# Designing a minibinder against YbeY

Target, the endoribonuclease YbeY from Pseudomonadota: MEPPSRHAGTDIIIEDARWRASVPGTERAIRRALVAVARQGGPDFTQSPAPSILLATDRIVKRLNARFRDKNKPTNVLTFEPLSPMHGGDIVLGYETVRREAAAARRSLRAHLSHLVVHGALHLAGYDHHHPGEAREMEGIETRTLRSLGFGDPWRQGNWQQAGSVRI

Starting binder, 76 residues: MTEEEALKIAFKLLEEEGLPYIADKYLIAPYKKKDLNIKFQLRIKLKDGNAANVYVSKKKEADYIPQSPKSLPGIN

Predicted starting complex, target first:
Amino acid sequence: MEPPSRHAGTDIIIEDARWRASVPGTERAIRRALVAVARQGGPDFTQSPAPSILLATDRIVKRLNARFRDKNKPTNVLTFEPLSPMHGGDIVLGYETVRREAAAARRSLRAHLSHLVVHGALHLAGYDHHHPGEAREMEGIETRTLRSLGFGDPWRQGNWQQAGSVRI
Amino acid sequence: MTEEEALKIAFKLLEEEGLPYIADKYLIAPYKKKDLNIKFQLRIKLKDGNAANVYVSKKKEADYIPQSPKSLPGIN
């Protein structure tokens, strides 16, 4: 029998113990972020299965990135398309980079982790930020989602602009 | 590259990684987007009750996303 969950089918895999040590209640924080973005993203988003989340290391992210990435993609978060309409995609995060970015932005690791999960989920739902209009729409959803989680407006602080081609 | 070939590549990867798998419990599909150098994606059941998500490139290279124990909800 599956455990109770706000997002049935959400797989959260923690490859490195530092995630739990640094973010108490890591899995709950991620599930809350996924529920929140689904509420803000509208009908098309709510009909997609939740992504699975791999909380990994920079070594794992770098290896996956080197093997599969378009060379223009940044390395702080990777997303992989779903296997079928009945499955969610995958989101992979590297602990060291996420921690460093959170510190540089003077933000808790929990807030930064939650934002990257929201960002990755929007990417998998078909949002992108290659064009200014799409980027503003995506940023709006991210802002509303993070506010609903109690983290404040990530774009008003300016600190969120430290990531390379990915704002977070 | 065929699904059969991609499956053999994926099994070889899991063997090299020391991840015992259940050979007749898997899903495989062509990768839908062109934004990554991936031809096939697979989900393969492991003997410990978890699954491995394996991606196989057009160059017949493979890598996987590790799966944690059953304590995580929603693992297929």

The site on the target combines nonpolar side chains (I13, L54, L64, F68, F80, L83) with basic ones (R63, R67, R69) and acidic ones (D11, E81, D90). All structures and binding outcomes here are computed, and none has been measured. Each trial makes substitutions in the reference, the best binder so far, beginning with the starting sequence.

## Trial 1: D63I

What does D63I do to binding?

Result: It severely impairs predicted binding. On strand 4, binder D63 forms salt bridges with target R63 and R67 and rests against L64 and F68. With isoleucine, the binder cannot be placed reliably on the target, probably because nothing pairs with those arginines. The reference stands.

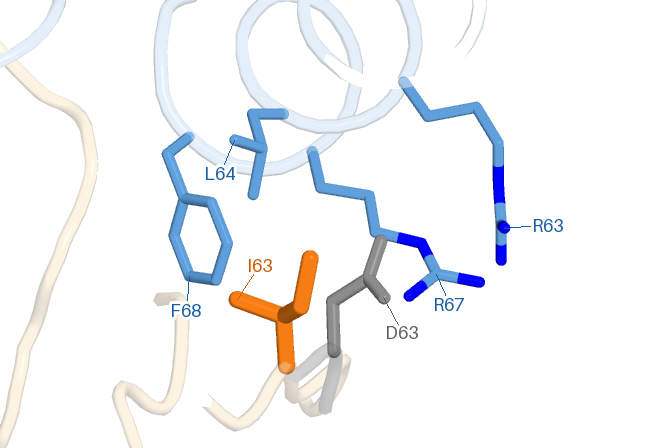
D63I beside target R63, L64, R67 and F68, with the old side chain gray, the new one orange and target residues blue. In every panel, a dashed line is a polar contact in that particular model; the text goes by what most predictions agree on, which may be fewer bonds.

## Trial 2: I65M

Is the I65M variant's binding stronger or weaker?

Result: Weaker, as modelled. Binder I65, on strand 4, lies against target L54, F80, D90 and V92. Methionine loses F80, suggesting that branched isoleucine fits this surface better than a flexible chain. Binder S68 gains a hydrogen bond to target D11, but I65 stays.

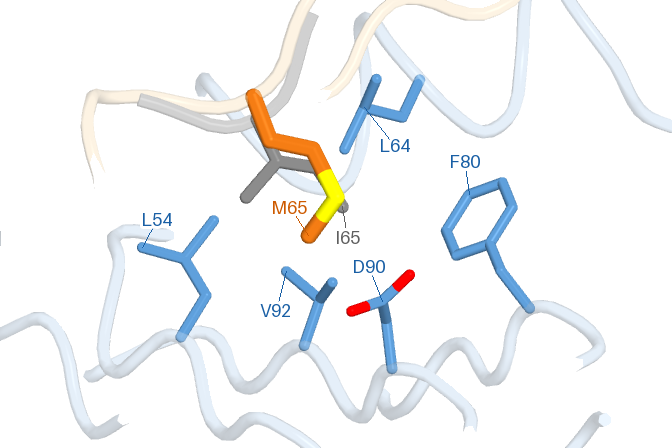
I65M among target L54, F80, D90 and V92.

## Trial 3: Q67K

Does Q67K favor binding or disfavor it?

Result: It favors predicted binding. Binder Q67, on strand 4, touches target I13; lysine instead forms a salt bridge with target D90 and a hydrogen bond to S52. The charge pairing plausibly helps, although the binder also shifts, bringing its P66 to target I13 and its S71 to target D11. Q67K is carried forward.

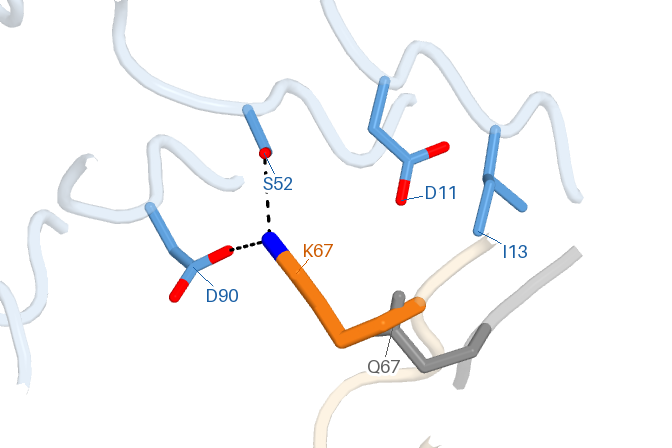
Q67K near target D11, I13, S52 and D90, with the old binder laid onto the new pose.

## Trial 4: K33N

Does K33N reduce the binder's hold on the target?

Result: No, the predicted hold is about the same. Binder loop residue K33 leans on target E81, which asparagine only grazes. New contacts nearby, including a hydrogen bond from binder N37 to the backbone of target R67, may compensate. K33 stays.

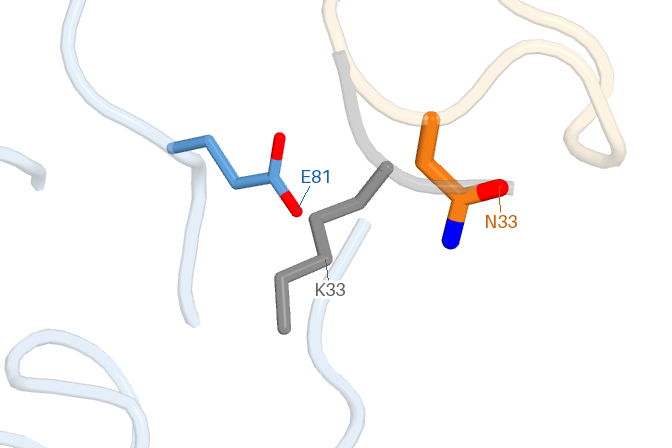
K33N beside target E81.

## Trial 5: L36Y

True or false: L36Y changes binding very little?

Result: False; predicted binding improves. Binder loop residue L36 sits against target R69 and F80. Tyrosine keeps those contacts, reaches target T79 and hydrogen-bonds to its backbone. A ring tipped with a hydroxyl seems to suit this mix of nonpolar surface and exposed backbone. L36Y joins the reference.

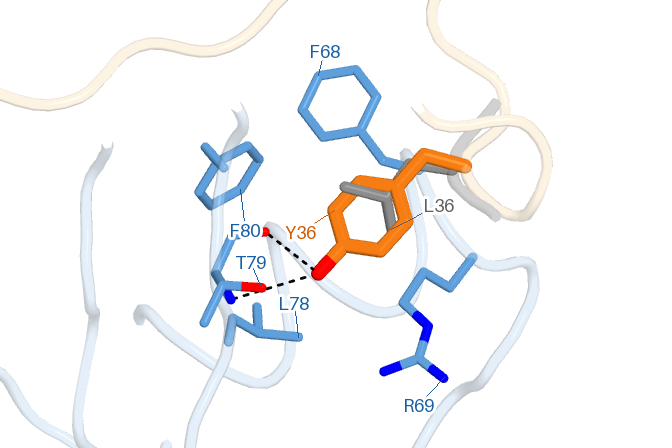
L36Y with target R69, T79 and F80.

## Trial 6: F11R, K39A and Y55W

How does binding shift, if at all, with F11R, K39A and Y55W?

Result: Predicted binding shifts upward. On strand 3, binder Y55 contacts target F68 and F80 and hydrogen-bonds to D90. Tryptophan gives up that bond but extends its nonpolar contact to target L64. Binder positions 11 (helix 1) and 39 (strand 2) make no lasting target contact before or after. The larger ring is a plausible cause, but no substitution is isolated. All three are carried forward.

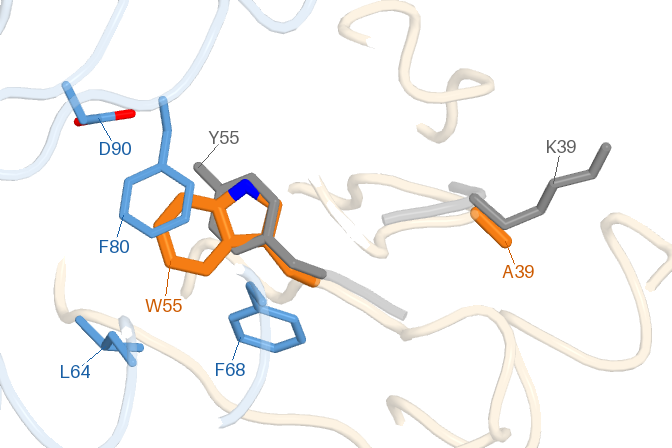
Y55W and K39A, with target L64, F68, F80 and D90.

## Trial 7: Y31D, I38E and Q41I

What do Y31D, I38E and Q41I do to binding?

Result: They greatly impair predicted binding. Binder Y31 (loop) and Q41 (strand 2) hydrogen-bond to the backbone of target E81, while binder I38 (loop) covers target F68 and F80. The variant has no dependable bound arrangement. A charge against aromatic rings or lost hydrogen bonding could be responsible, but the effects cannot be separated. None is kept.

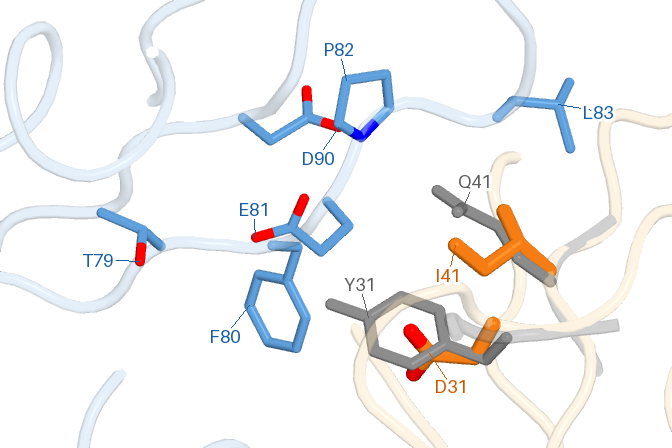
Q41I and Y31D near target F80, E81 and L83, with the variant laid onto the earlier design's pose.

## Trial 8: K33I, Y36G and K67M

Is binding stronger or weaker with K33I, Y36G and K67M?

Result: It is predicted to be weaker. Binder I33 still touches target E81 and adds R167. Glycine, however, removes the tyrosine's contacts with target R69, T79 and F80, and methionine loses the salt bridge to target D90. Either loss could contribute. The reference stands.

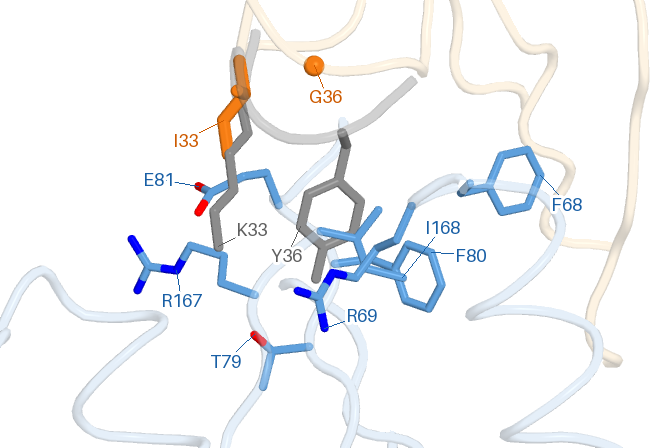
Y36G and K33I with target R69, T79, F80, E81 and R167.

## Trial 9: K67V

Does K67V favor binding or disfavor it?

Result: It disfavors binding in the model. Short, uncharged valine loses the salt bridge to target D90 and only brushes I13, S52 and D90. As in trial 3, lysine's reach and charge appear useful here. K67 stays.

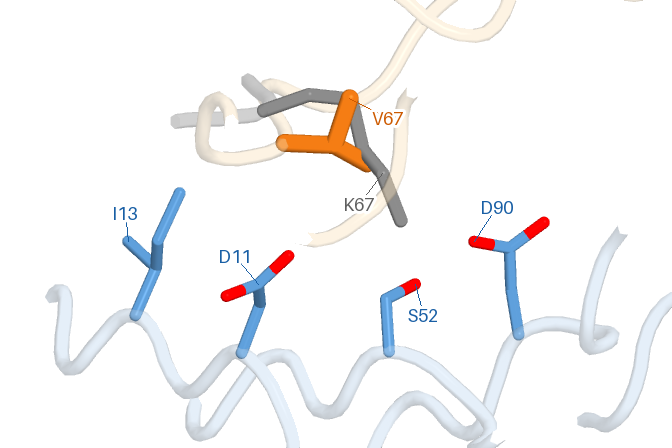
K67V near target D11, I13, S52 and D90.

## Trial 10: S68Y

Does S68Y reduce the binder's hold?

Result: Yes, the predicted hold is reduced. Binder loop residue S68 hydrogen-bonds to target D11 through its side chain and backbone. Tyrosine exchanges this for contact with target I13 and a hydrogen bond to D90, while binder P66 and I65 lose those respective partners. The ring may crowd its neighbors. S68 stays.

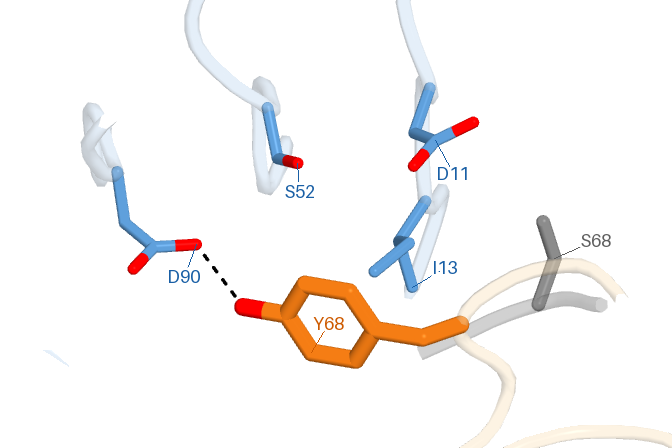
S68Y near target D11, I13, S52 and D90.

## Trial 11: D63Y

True or false: D63Y changes binding very little?

Result: False; predicted binding deteriorates sharply. Tyrosine still lies against target R63, L64 and F68, but the salt bridges to R63 and R67 disappear, and binder I65 and P66 leave target L54. Together with D63I, this suggests that bulk cannot replace the negative charge. D63 stays.

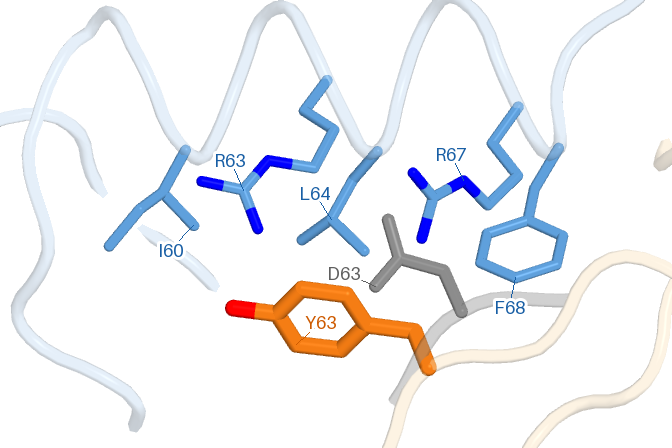
D63Y beside target R63, L64, R67 and F68.

## Trial 12: K33N

How does binding shift, if at all, with K33N in the current reference?

Result: Predicted binding hardly shifts. Asparagine keeps lysine's contact with target E81 and adds hydrogen bonding to it, while binder Y36 loses its packing against target T79. These changes may cancel, or the position may matter little. K33 stays.

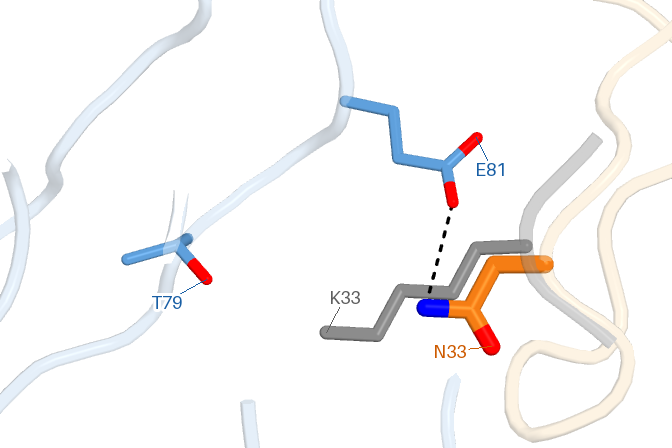
K33N with target T79 and E81.

## Trial 13: Y36F

What does Y36F do to binding?

Result: It impairs predicted binding. Phenylalanine retains target R69 and F80 but loses the packing and backbone hydrogen bond at T79. Since only the hydroxyl is removed, that group probably supplies much of tyrosine's advantage. Y36 stays.

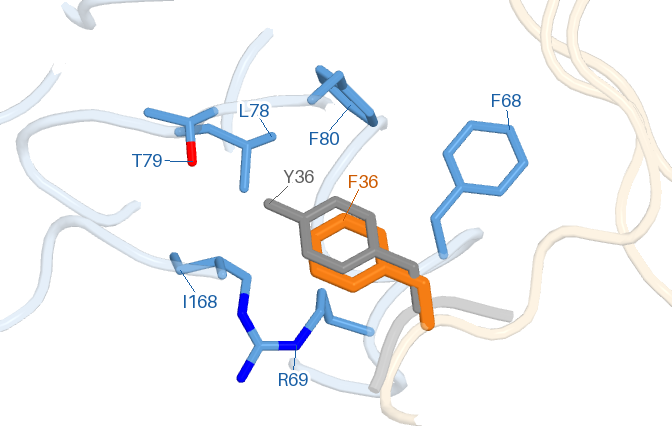
Y36F with target R69, T79 and F80.

## Trial 14: W55L

Is the W55L variant's binding stronger or weaker?

Result: Weaker, by prediction. Leucine keeps target F68 and F80 but, like the original tyrosine, misses L64. Being nonpolar appears insufficient without tryptophan's breadth to span the patch. W55 stays.

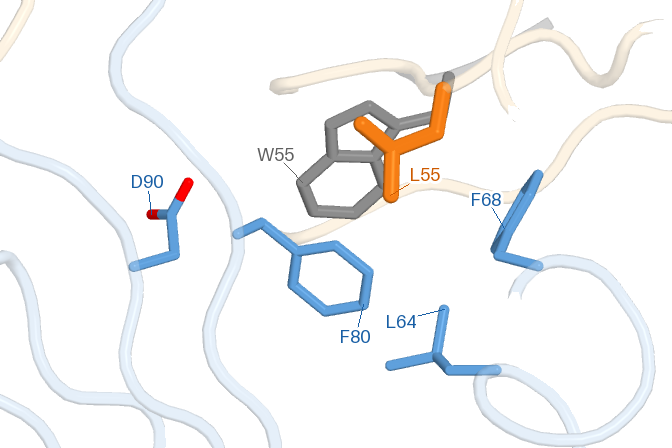
W55L against target L64, F68 and F80.

## Trial 15: N53K

Does N53K favor binding or disfavor it?

Result: It disfavors predicted binding. On strand 3, binder N53 scarcely reaches target D90; lysine forms a salt bridge with it and a hydrogen bond to target S52. Meanwhile binder W55, I65 and P66 lose contact with target L64, D90 and I13, respectively. Those losses may outweigh a bridge to an acid that binder K67 already engages. N53 stays.

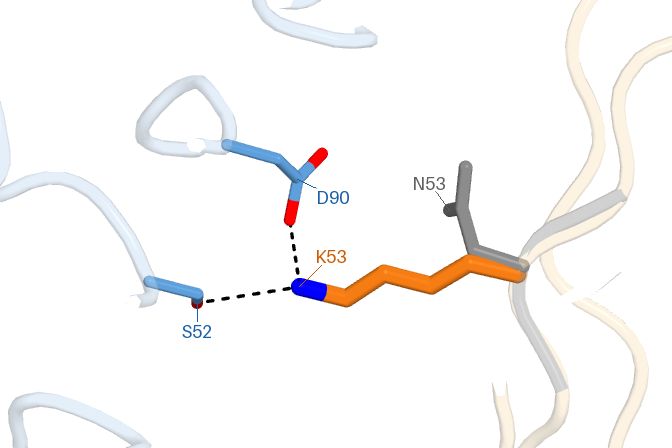
N53K beside target S52 and D90.

## Trial 16: K33N, Y36K and K67L

Do K33N, Y36K and K67L reduce the binder's hold?

Result: Yes, the modelled hold loosens. Binder N33 maintains contact with target E81, but binder K36 merely skims target F68 and T79, losing the tyrosine's contacts, and leucine cannot form the salt bridge to target D90. Because K33N alone changes little, the other substitutions are likelier causes. None is kept.

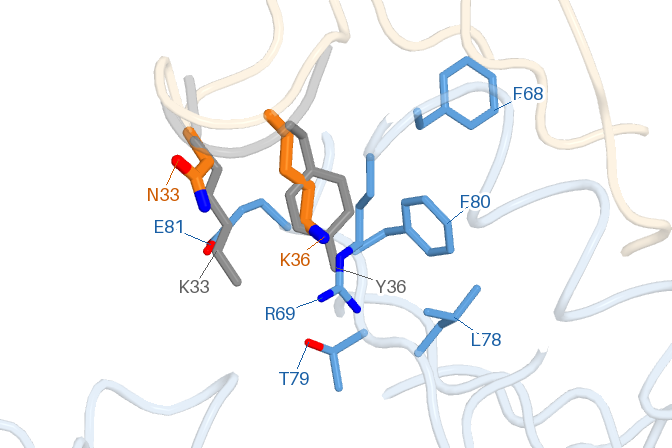
Y36K and K33N with target F68, R69, T79, F80 and E81.

## Trial 17: Q41K

True or false: Q41K changes binding very little?

Result: False; predicted binding deteriorates greatly. Like glutamine, lysine hydrogen-bonds to the backbone of target E81 and touches L83, and it adds a salt bridge to D90. Binder P66 loses target I13 and E15, but the contacts do not readily explain so large a drop. Q41 stays.

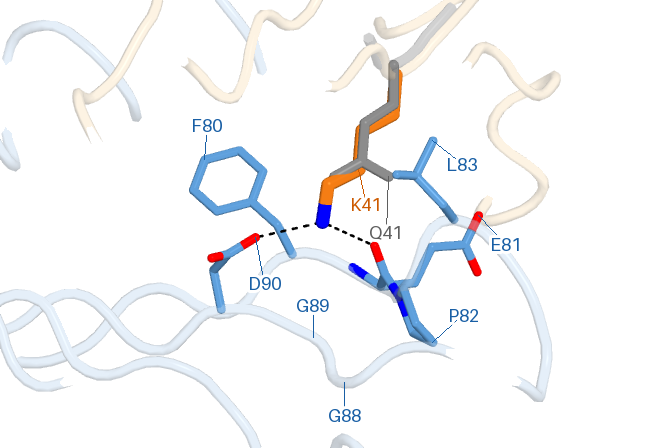
Q41K near target E81, L83 and D90.

## What the target wants from a binder

The best design is the one from trial 6: MTEEEALKIARKLLEEEGLPYIADKYLIAPYKKKDYNIAFQLRIKLKDGNAANVWVSKKKEADYIPKSPKSLPGIN

It carries F11R, L36Y, K39A, Y55W and Q67K, and its predicted binding is far better than that of the start.

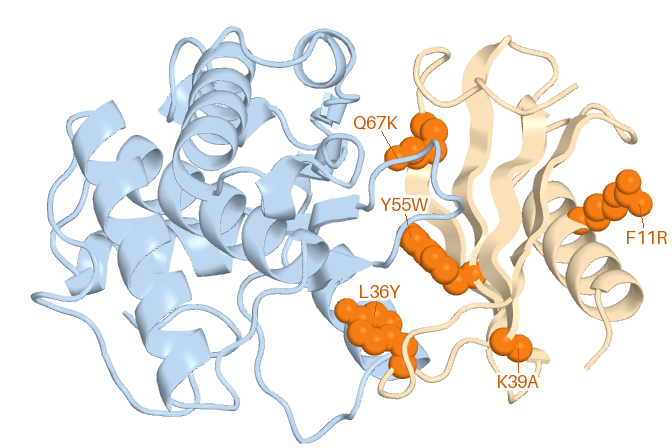
The whole final complex, with the target pale blue, the binder pale orange and side chains that differ from the start as orange spheres.

The predictions favor an acid at binder position 63, facing target R63 and R67, and a lysine at binder position 67, facing target D90. For the nonpolar surface, they favor a broad tryptophan at binder position 55, across target L64, F68 and F80, and isoleucine over methionine at binder position 65. In the binder's loops, they prefer tyrosine at 36, whose hydroxyl reaches the backbone of target T79, and a small polar serine at 68, beside target D11. Neutral glutamine suits binder position 41. Binder Y31 and I38 appear worth keeping, though neither is tested alone, while position 33 accepts lysine or asparagine.

The predictions disfavor removing the charge at binder positions 63 or 67, shrinking 36 or 55, and placing a bulky ring at 68. They also disfavor lysine at 41 or 53, even though each forms a salt bridge with target D90, so a new contact is best judged together with what the rest of the interface loses.